A binder at this site must cover exposed aromatic side chains while also accommodating the acidic and basic residues around them. The target is a polymerase beta nucleotidyltransferase domain-containing protein from the Patescibacteria group, and the binder is a nanobody, numbered sequentially along its chain.

Target sequence: MTDINQIVKNLKKYKPEKIILFGSHAWGKPNASSDVDILVVKKSKLSRRIRTAQAEKFLGALPYPVDVFVYTPGEIERRKELGDFFINLILKKGQVIYERR

Starting binder: QVQLQESGGGLVQPGGSLRLSCAASGFTFSSYGMSWVRQAPGEGREWVSYIKRGGGTKYYADSVKGRFTIARDNVKNTLYLLMDSLKSDDTAVYYCARKDPHYPFPSLPEDFDVWGQGTQVTVSS

Structure prediction before any mutation:
């Protein structure tokens, strides 16, 4: 079924700063059809659309649905400053499954 | 043409109830997360509630938690907001909004790529 170690192995090749598991697999009750929600923190000057496409390319095809999203450290900080409910939820209840350093 | 059309607003007494509807057309409704967002007179937009595309996962702003229920019918392409125990502070234009799939969750206006025209809810004694 869901293999978090394989997700991390694939996405490390993208050289992110951090990978955070969120949603039902982090704070809910997932089932076989639940999406695996992944937030990648990556230093980049590229657009969010392009960053997502890059992360999806490294992630590859997996036998379960994975939704991957890519924020820069600057985007994370901006949303924290604005009091973004969901970024705060991800940072408080998400599971850091990889962190550089 | 991608469209969202809200209905069901109106004038209601404090403590009363309303059901808002949002009819979606021109896109595959069941593939998108959907939100309700409100704007009171002279104020900025405030996110109210979010429902994931499957309908099983729902989130609420603290100000409405326990009083409002979001729901969706993916067969009828309709989003709902069931509002109970309404207060004067709930007076606002309520918008139906579609989450941009490039964002993990929708909180900021930039997180939505389609907006409805809004429906007025007025709670007054």
């Amino acid at each position: 079924m869901t293999d978090i170690n394989q997700i991390v192995k694939n996405l490390k090749k993208y050289k992110p700063e951090k990978i955070i598991l969120f949603g039902s697999h982090a704070w809910g009750k997932p089932n076989a059809s639940s999406d695996v929600d992944i937030l990648v923190v990556k230093k980049s000057k590229l657009s969010r659309r392009i960053r997502t496409a890059q992360a999806e390319k490294f992630l590859g095809a997996l036998p379960y649905p994975v939704d991957v999203f890519v924020y820069t450290p600057g985007e994370i900080e901006r949303r924290k400053e604005l009091g973004d409910f969901f970024i705060n939820l991800i940072l408080k209840k998400g599971q850091v499954i990889y962190e550089r350093r | 043409q991608v469209q969202l059309q809200e209905s069901g607003g109106g004038l209601v007494q404090p403590g009363g109830s309303l059901r808002l509807s949002c009819a979606a057309s021109g896109f595959t409704f069941s593939s998108y997360g959907m939100s309700w967002v409100r704007q009171a007179p002279g104020e900025g937009r405030e996110w109210v509630s979010y429902i994931k595309r499957g309908g099983g996962t729902k989130y609420y702003a603290d100000s409405v938690k326990g009083r409002f229920t979001i729901a969706r019918d993916n067969v009828k392409n309709t989003l709902y907001l069931l509002m109970d125990s309404l207060k004067s502070d709930d007076t606002a234009v309520y918008y139906c909004a579609r989450k941009d799939p490039h964002y993990p969750f929708p909180s900021l206006p930039e997180d939505f790529d389609v907006w409805g025209q809004g429906t007025q809810v007025t709670v007054s004694s």

Every structure and binding verdict here is computed, and none is measured. Each step mutates the template, meaning the best design so far, and only an improvement replaces it.

## Step 1: Positions 108 and 111

Problem: Binder L108 rests against target R79 and L82, while binder D111 pairs with R79. Is L to W at position 108, with D to E at position 111, a predicted improvement or regression?

Solution: A regression. W108 adds a hydrogen bond to target D84 and E111 keeps the pairing, but binder E110 loses target R78. The larger side chains may displace the loop.

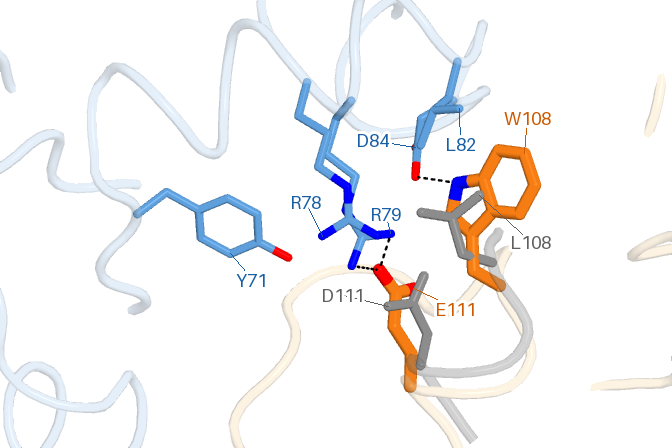
L108W and D111E near target R78, R79, L82 and D84, with old side chains gray, new ones orange and target residues blue. The close-ups each come from a single predicted structure, whose polar contacts are dashed; the discussion ignores those that don't recur across predictions.

## Step 2: Positions 59 and 108

Problem: Binder Y59 covers target F85, F86 and L89, and binder L108 meets target R79 and L82. Would Y to V at position 59, with L to W at position 108, strengthen the grip?

Solution: No, predicted binding weakens. No reliable pose emerges, though valine is plausibly too short for that patch.

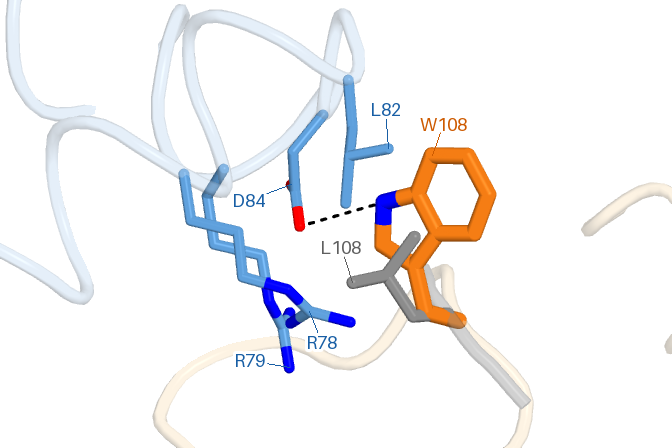
L108W near target R78, R79, L82 and D84.

## Step 3: Positions 52 and 103

Problem: Binder K52 pairs with target D37, while binder Y103 hydrogen-bonds to target R48 and touches Y71 and R79. Can you tell me whether K to N at position 52, with Y to W at position 103, improves affinity?

Solution: Predicted affinity drops. Neutral N52 forfeits the salt bridge, and W103 retains only R48. Either loss could matter.

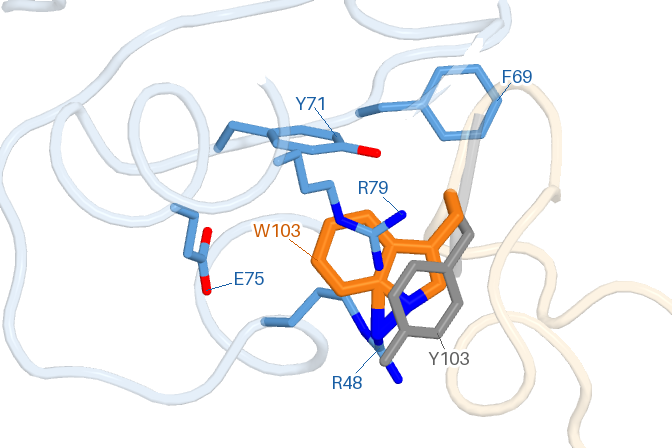
Y103W near target R48, Y71 and R79.

## Step 4: Positions 52 and 103 again

Problem: Given those same starting contacts, is K to R at position 52, with Y to F at position 103, an improvement or a regression?

Solution: Neither; predicted binding is on par, so the template stays. R52 keeps the salt bridge, and F103 keeps its packing without the hydrogen bond. Charge and ring fit seem to matter more than the hydroxyl.

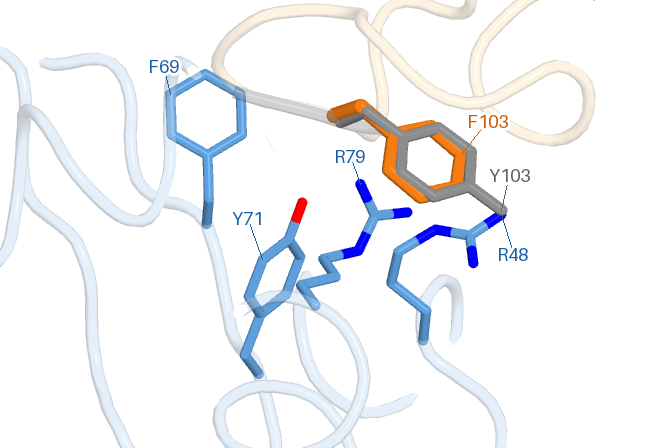
Y103F near target R48, Y71 and R79.

## Step 5: Positions 105 and 111

Problem: Binder F105 nestles among target F22, W27, F86 and I90, and binder D111 pairs with target R79. Would F to E at position 105, with D to P at position 111, tighten the grip?

Solution: No, predicted binding is far weaker, with no dependable pose. Burying a carboxylate is probably costly, and proline cannot form a salt bridge.

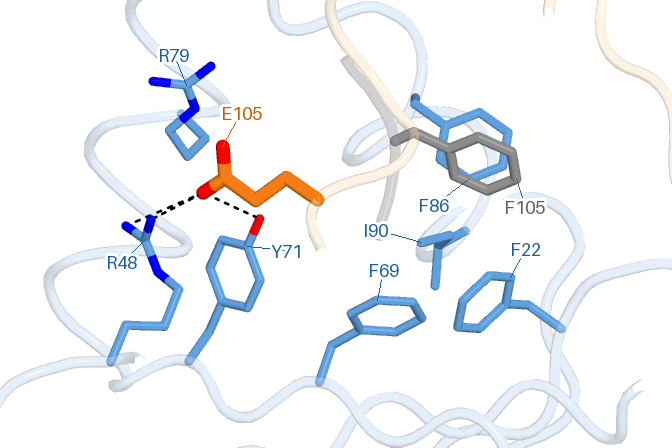
F105E near target F22, F86 and I90.

## Step 6: Position 57

Problem: Binder T57, in CDR2, makes no lasting target contact. Could you say whether T to E at position 57 improves affinity?

Solution: Yes, predicted affinity improves, and E57 joins the template. The longer side chain hydrogen-bonds to both backbone and side chain of target S24, apparently outweighing repulsion from nearby target D37.

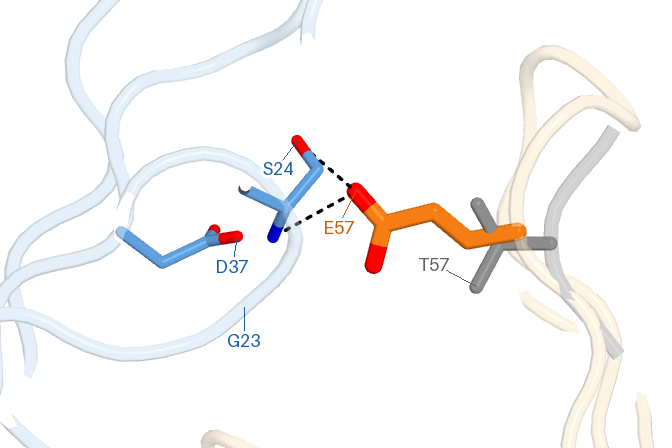
T57E near target G23, S24 and D37.

## Step 7: Positions 102 and 105

Problem: In CDR3, H102 hydrogen-bonds to target R49, and F105 fills the hydrophobic pocket around target F22. Is H to Y at position 102, with F to W at position 105, an improvement or a regression?

Solution: A predicted improvement, and both mutations carry forward. Y102 lies against target R48, R49 and T52, while W105 gains target G23 and D37 but loses I90. Broader rings may cover more surface, though neither mutation is tested alone.

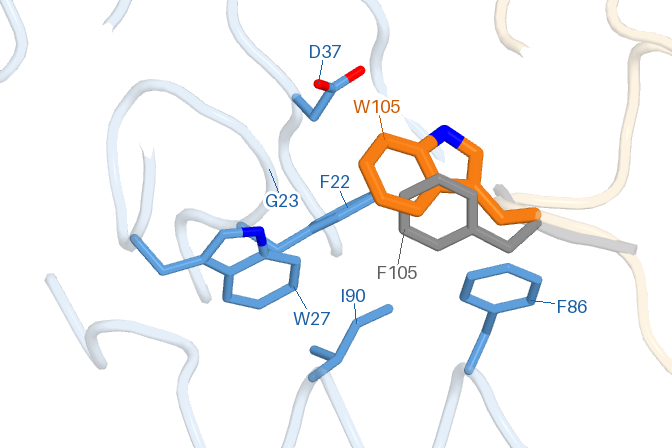
F105W near target F22, G23, W27 and D37.

## Step 8: Positions 102 and 107

Problem: Binder Y102 touches target R48, R49 and T52, and binder S107 hydrogen-bonds to target D84 and the F85 backbone. Would Y to G at position 102, with S to F at position 107, strengthen the grip?

Solution: Yes, predicted binding strengthens, giving a new template. G102 only grazes the target, but F107 spreads over target G83, D84 and F85. That packing may repay the lost contacts.

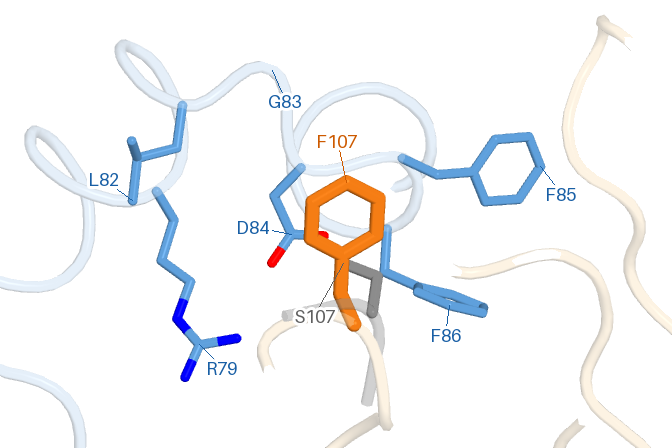
S107F near target G83, D84 and F85.

## Step 9: Positions 106 and 111

Problem: Binder P106 leans on target F86, and binder D111 pairs with target R79. Can you tell me whether P to N at position 106, with D to L at position 111, improves affinity?

Solution: Predicted affinity drops sharply. The pose is uncertain, so a looser loop and a missing salt bridge are only possible explanations.

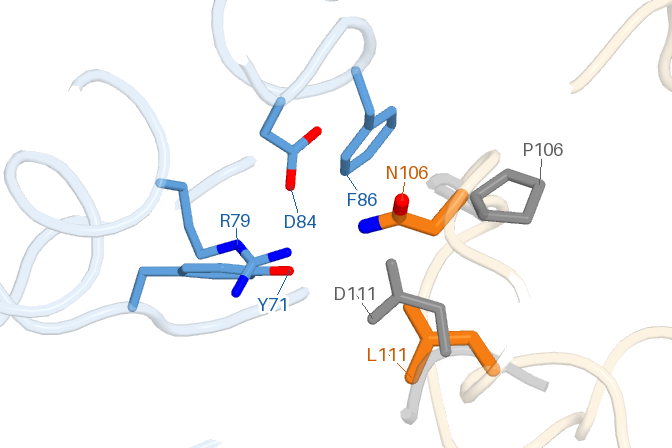
P106N and D111L near target R79, D84 and F86.

## Step 10: Position 106

Problem: Binder P106 still meets target F86. Is P to L at position 106 alone an improvement or a regression?

Solution: A large predicted regression. L106 contacts target Y71, R79 and I87 instead, and binder W47 and Y50 both lose F86. Proline probably holds CDR3 in a shape that seats the whole binder.

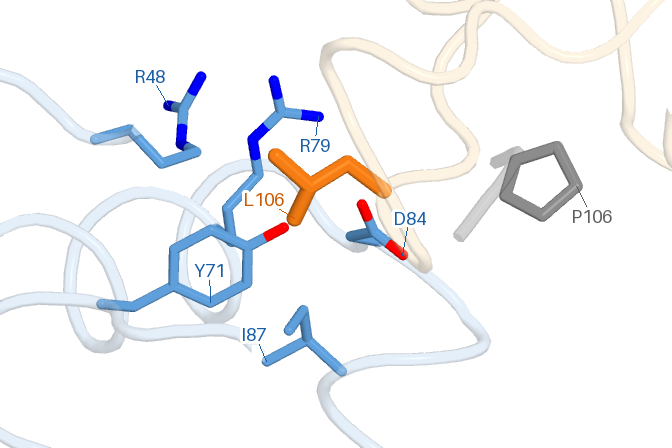
P106L near target Y71, R79 and I87, with the old binder overlaid on the new pose.

## Step 11: Positions 107 and 108

Problem: Binder F107 covers target G83 through F85, and binder L108 touches target R79 and L82. Would F to A at position 107, with L to Y at position 108, tighten the grip?

Solution: No, the modelled grip weakens greatly. A107 merely brushes the target, and a new hydrogen bond from Y108 to the target L82 backbone apparently cannot compensate.

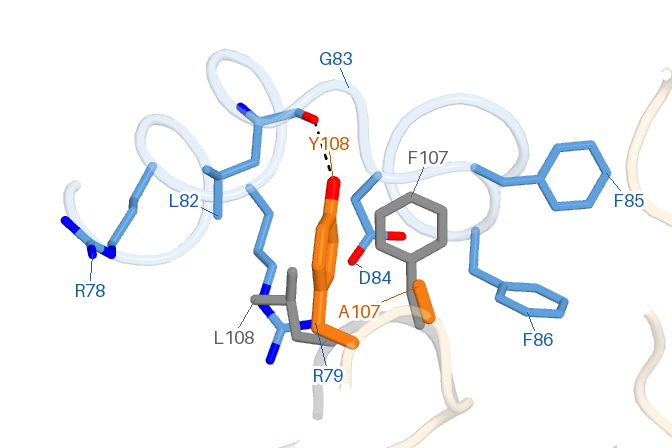
F107A and L108Y near target R79, L82, D84 and F85.

## Step 12: Positions 53 and 101

Problem: Binder R53 pairs with target D35, and binder P101 skims target F69. Could you say whether R to K at position 53, with P to L at position 101, improves affinity?

Solution: No, predicted affinity drops. Both contacts persist, so they do not explain the result. Binder E57 and W105 lose some packing, suggesting an indirect effect.

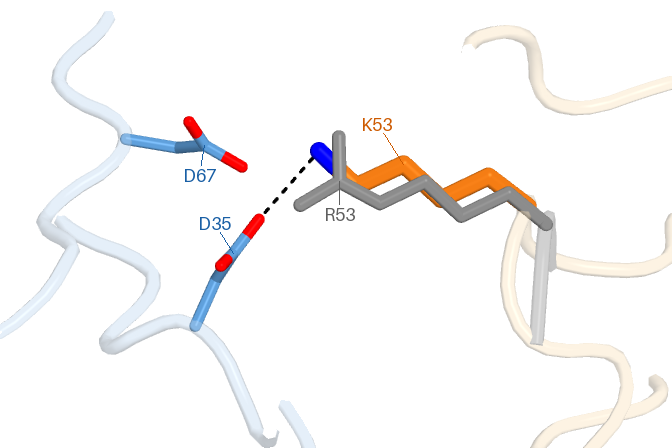
R53K near target D35 and D67.

## Step 13: Positions 50 and 108

Problem: Binder Y50 touches target F86, and binder L108 meets target R79 and L82. Is Y to F at position 50, with L to N at position 108, an improvement or a regression?

Solution: A large predicted regression. F50 keeps its contact, whereas polar N108 loses L82 and hardly reaches R79. Lost hydrophobic packing is the likelier cause.

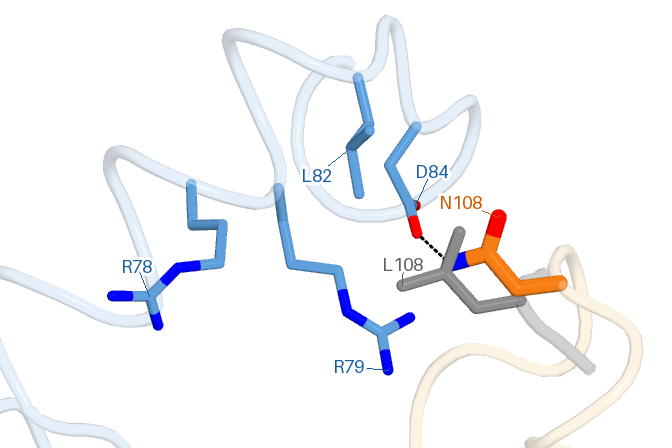
L108N near target R79, L82 and D84.

## Step 14: Positions 102 and 105 again

Problem: Binder G102 grazes target R48 and F69. Binder W105 now hydrogen-bonds to target D84 and touches target residues including F22, L39, Y71 and F86. Would G to Y at position 102, with W to F at position 105, strengthen the grip?

Solution: Yes, predicted binding strengthens, and the template takes both. Y102 regains target R48, R49 and T52, while F105 fits among target F22, W27, F86 and I90. Binder R53 recovers target D67, and binder Y103 recovers target Y71 and R79, suggesting better overall seating.

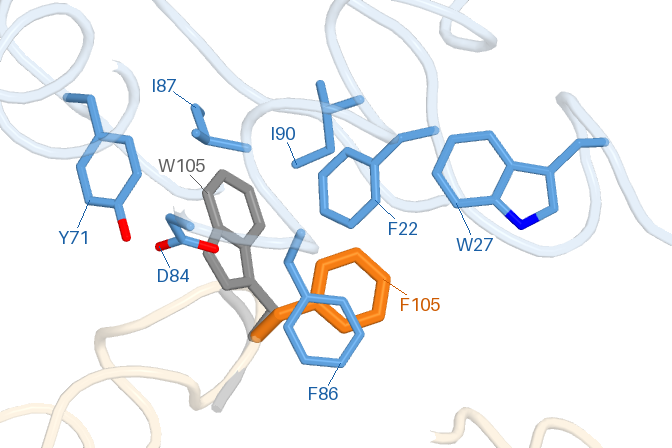
W105F near target F22, W27, F86 and I90.

## Step 15: Positions 59 and 108 again

Problem: Binder Y59 hydrogen-bonds to target W27 and covers F85, F86 and L89; binder L108 meets target R79 and L82. Can you tell me whether Y to F at position 59, with L to K at position 108, improves affinity?

Solution: Predicted affinity falls steeply. F59 loses W27 and F85, while K108 brings positive charge beside target R78, which loses its bridge to binder E110. Both mutations plausibly hurt.

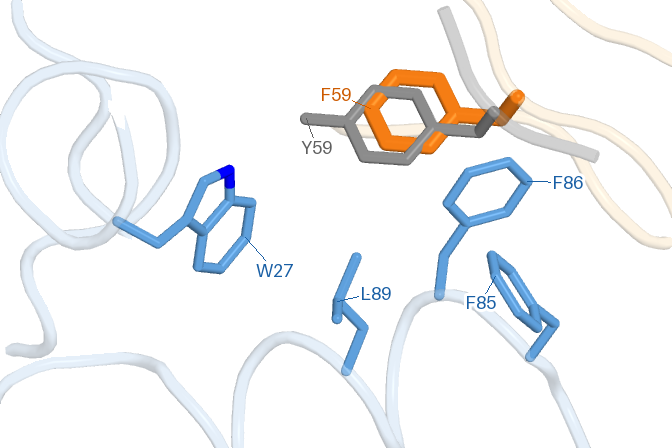
Y59F near target W27, F85, F86 and L89.

## Step 16: Positions 59 and 105

Problem: Binder Y59 has those same contacts, and binder F105 sits among target F22, W27, F86 and I90. Is Y to R at position 59, with F to I at position 105, an improvement or a regression?

Solution: A large predicted regression. Each new residue keeps only target F86, suggesting that this aromatic surface prefers flat rings.

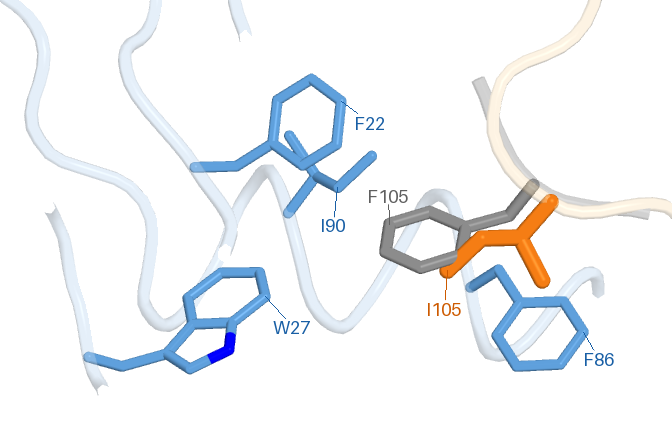
F105I near target F22, W27, F86 and I90.

## What the target wants

The best design comes from step 14 and is predicted to bind far better than the start. It carries T to E at position 57, H to Y at position 102 and S to F at position 107.

Final binder: QVQLQESGGGLVQPGGSLRLSCAASGFTFSSYGMSWVRQAPGEGREWVSYIKRGGGEKYYADSVKGRFTIARDNVKNTLYLLMDSLKSDDTAVYYCARKDPYYPFPFLPEDFDVWGQGTQVTVSS

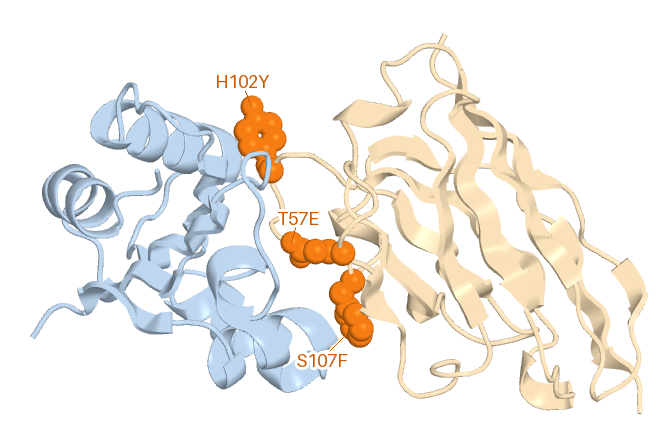
The final complex, with the target pale blue, the binder pale orange and side chains that differ from the start as orange spheres.

The predictions favor an aromatic core, with binder Y59 and F105 against the hydrophobic patch around target F86, F107 over the adjoining loop, and Y102 plus Y or F at position 103 beside target R48. They also favor proline at 106 and leucine at 108.

Around that core, they favor positive binder residues at 52 and 53 facing the target's aspartates, acidic ones at 110 and 111 facing its arginines, and glutamate at 57 reaching target S24. Variants that put charge in the hydrophobic patch, shrink position 107 or replace P106 or L108 fare poorly. Most of these lessons rest on paired mutations; only the gain from E57 and the cost of L106 are seen in isolation.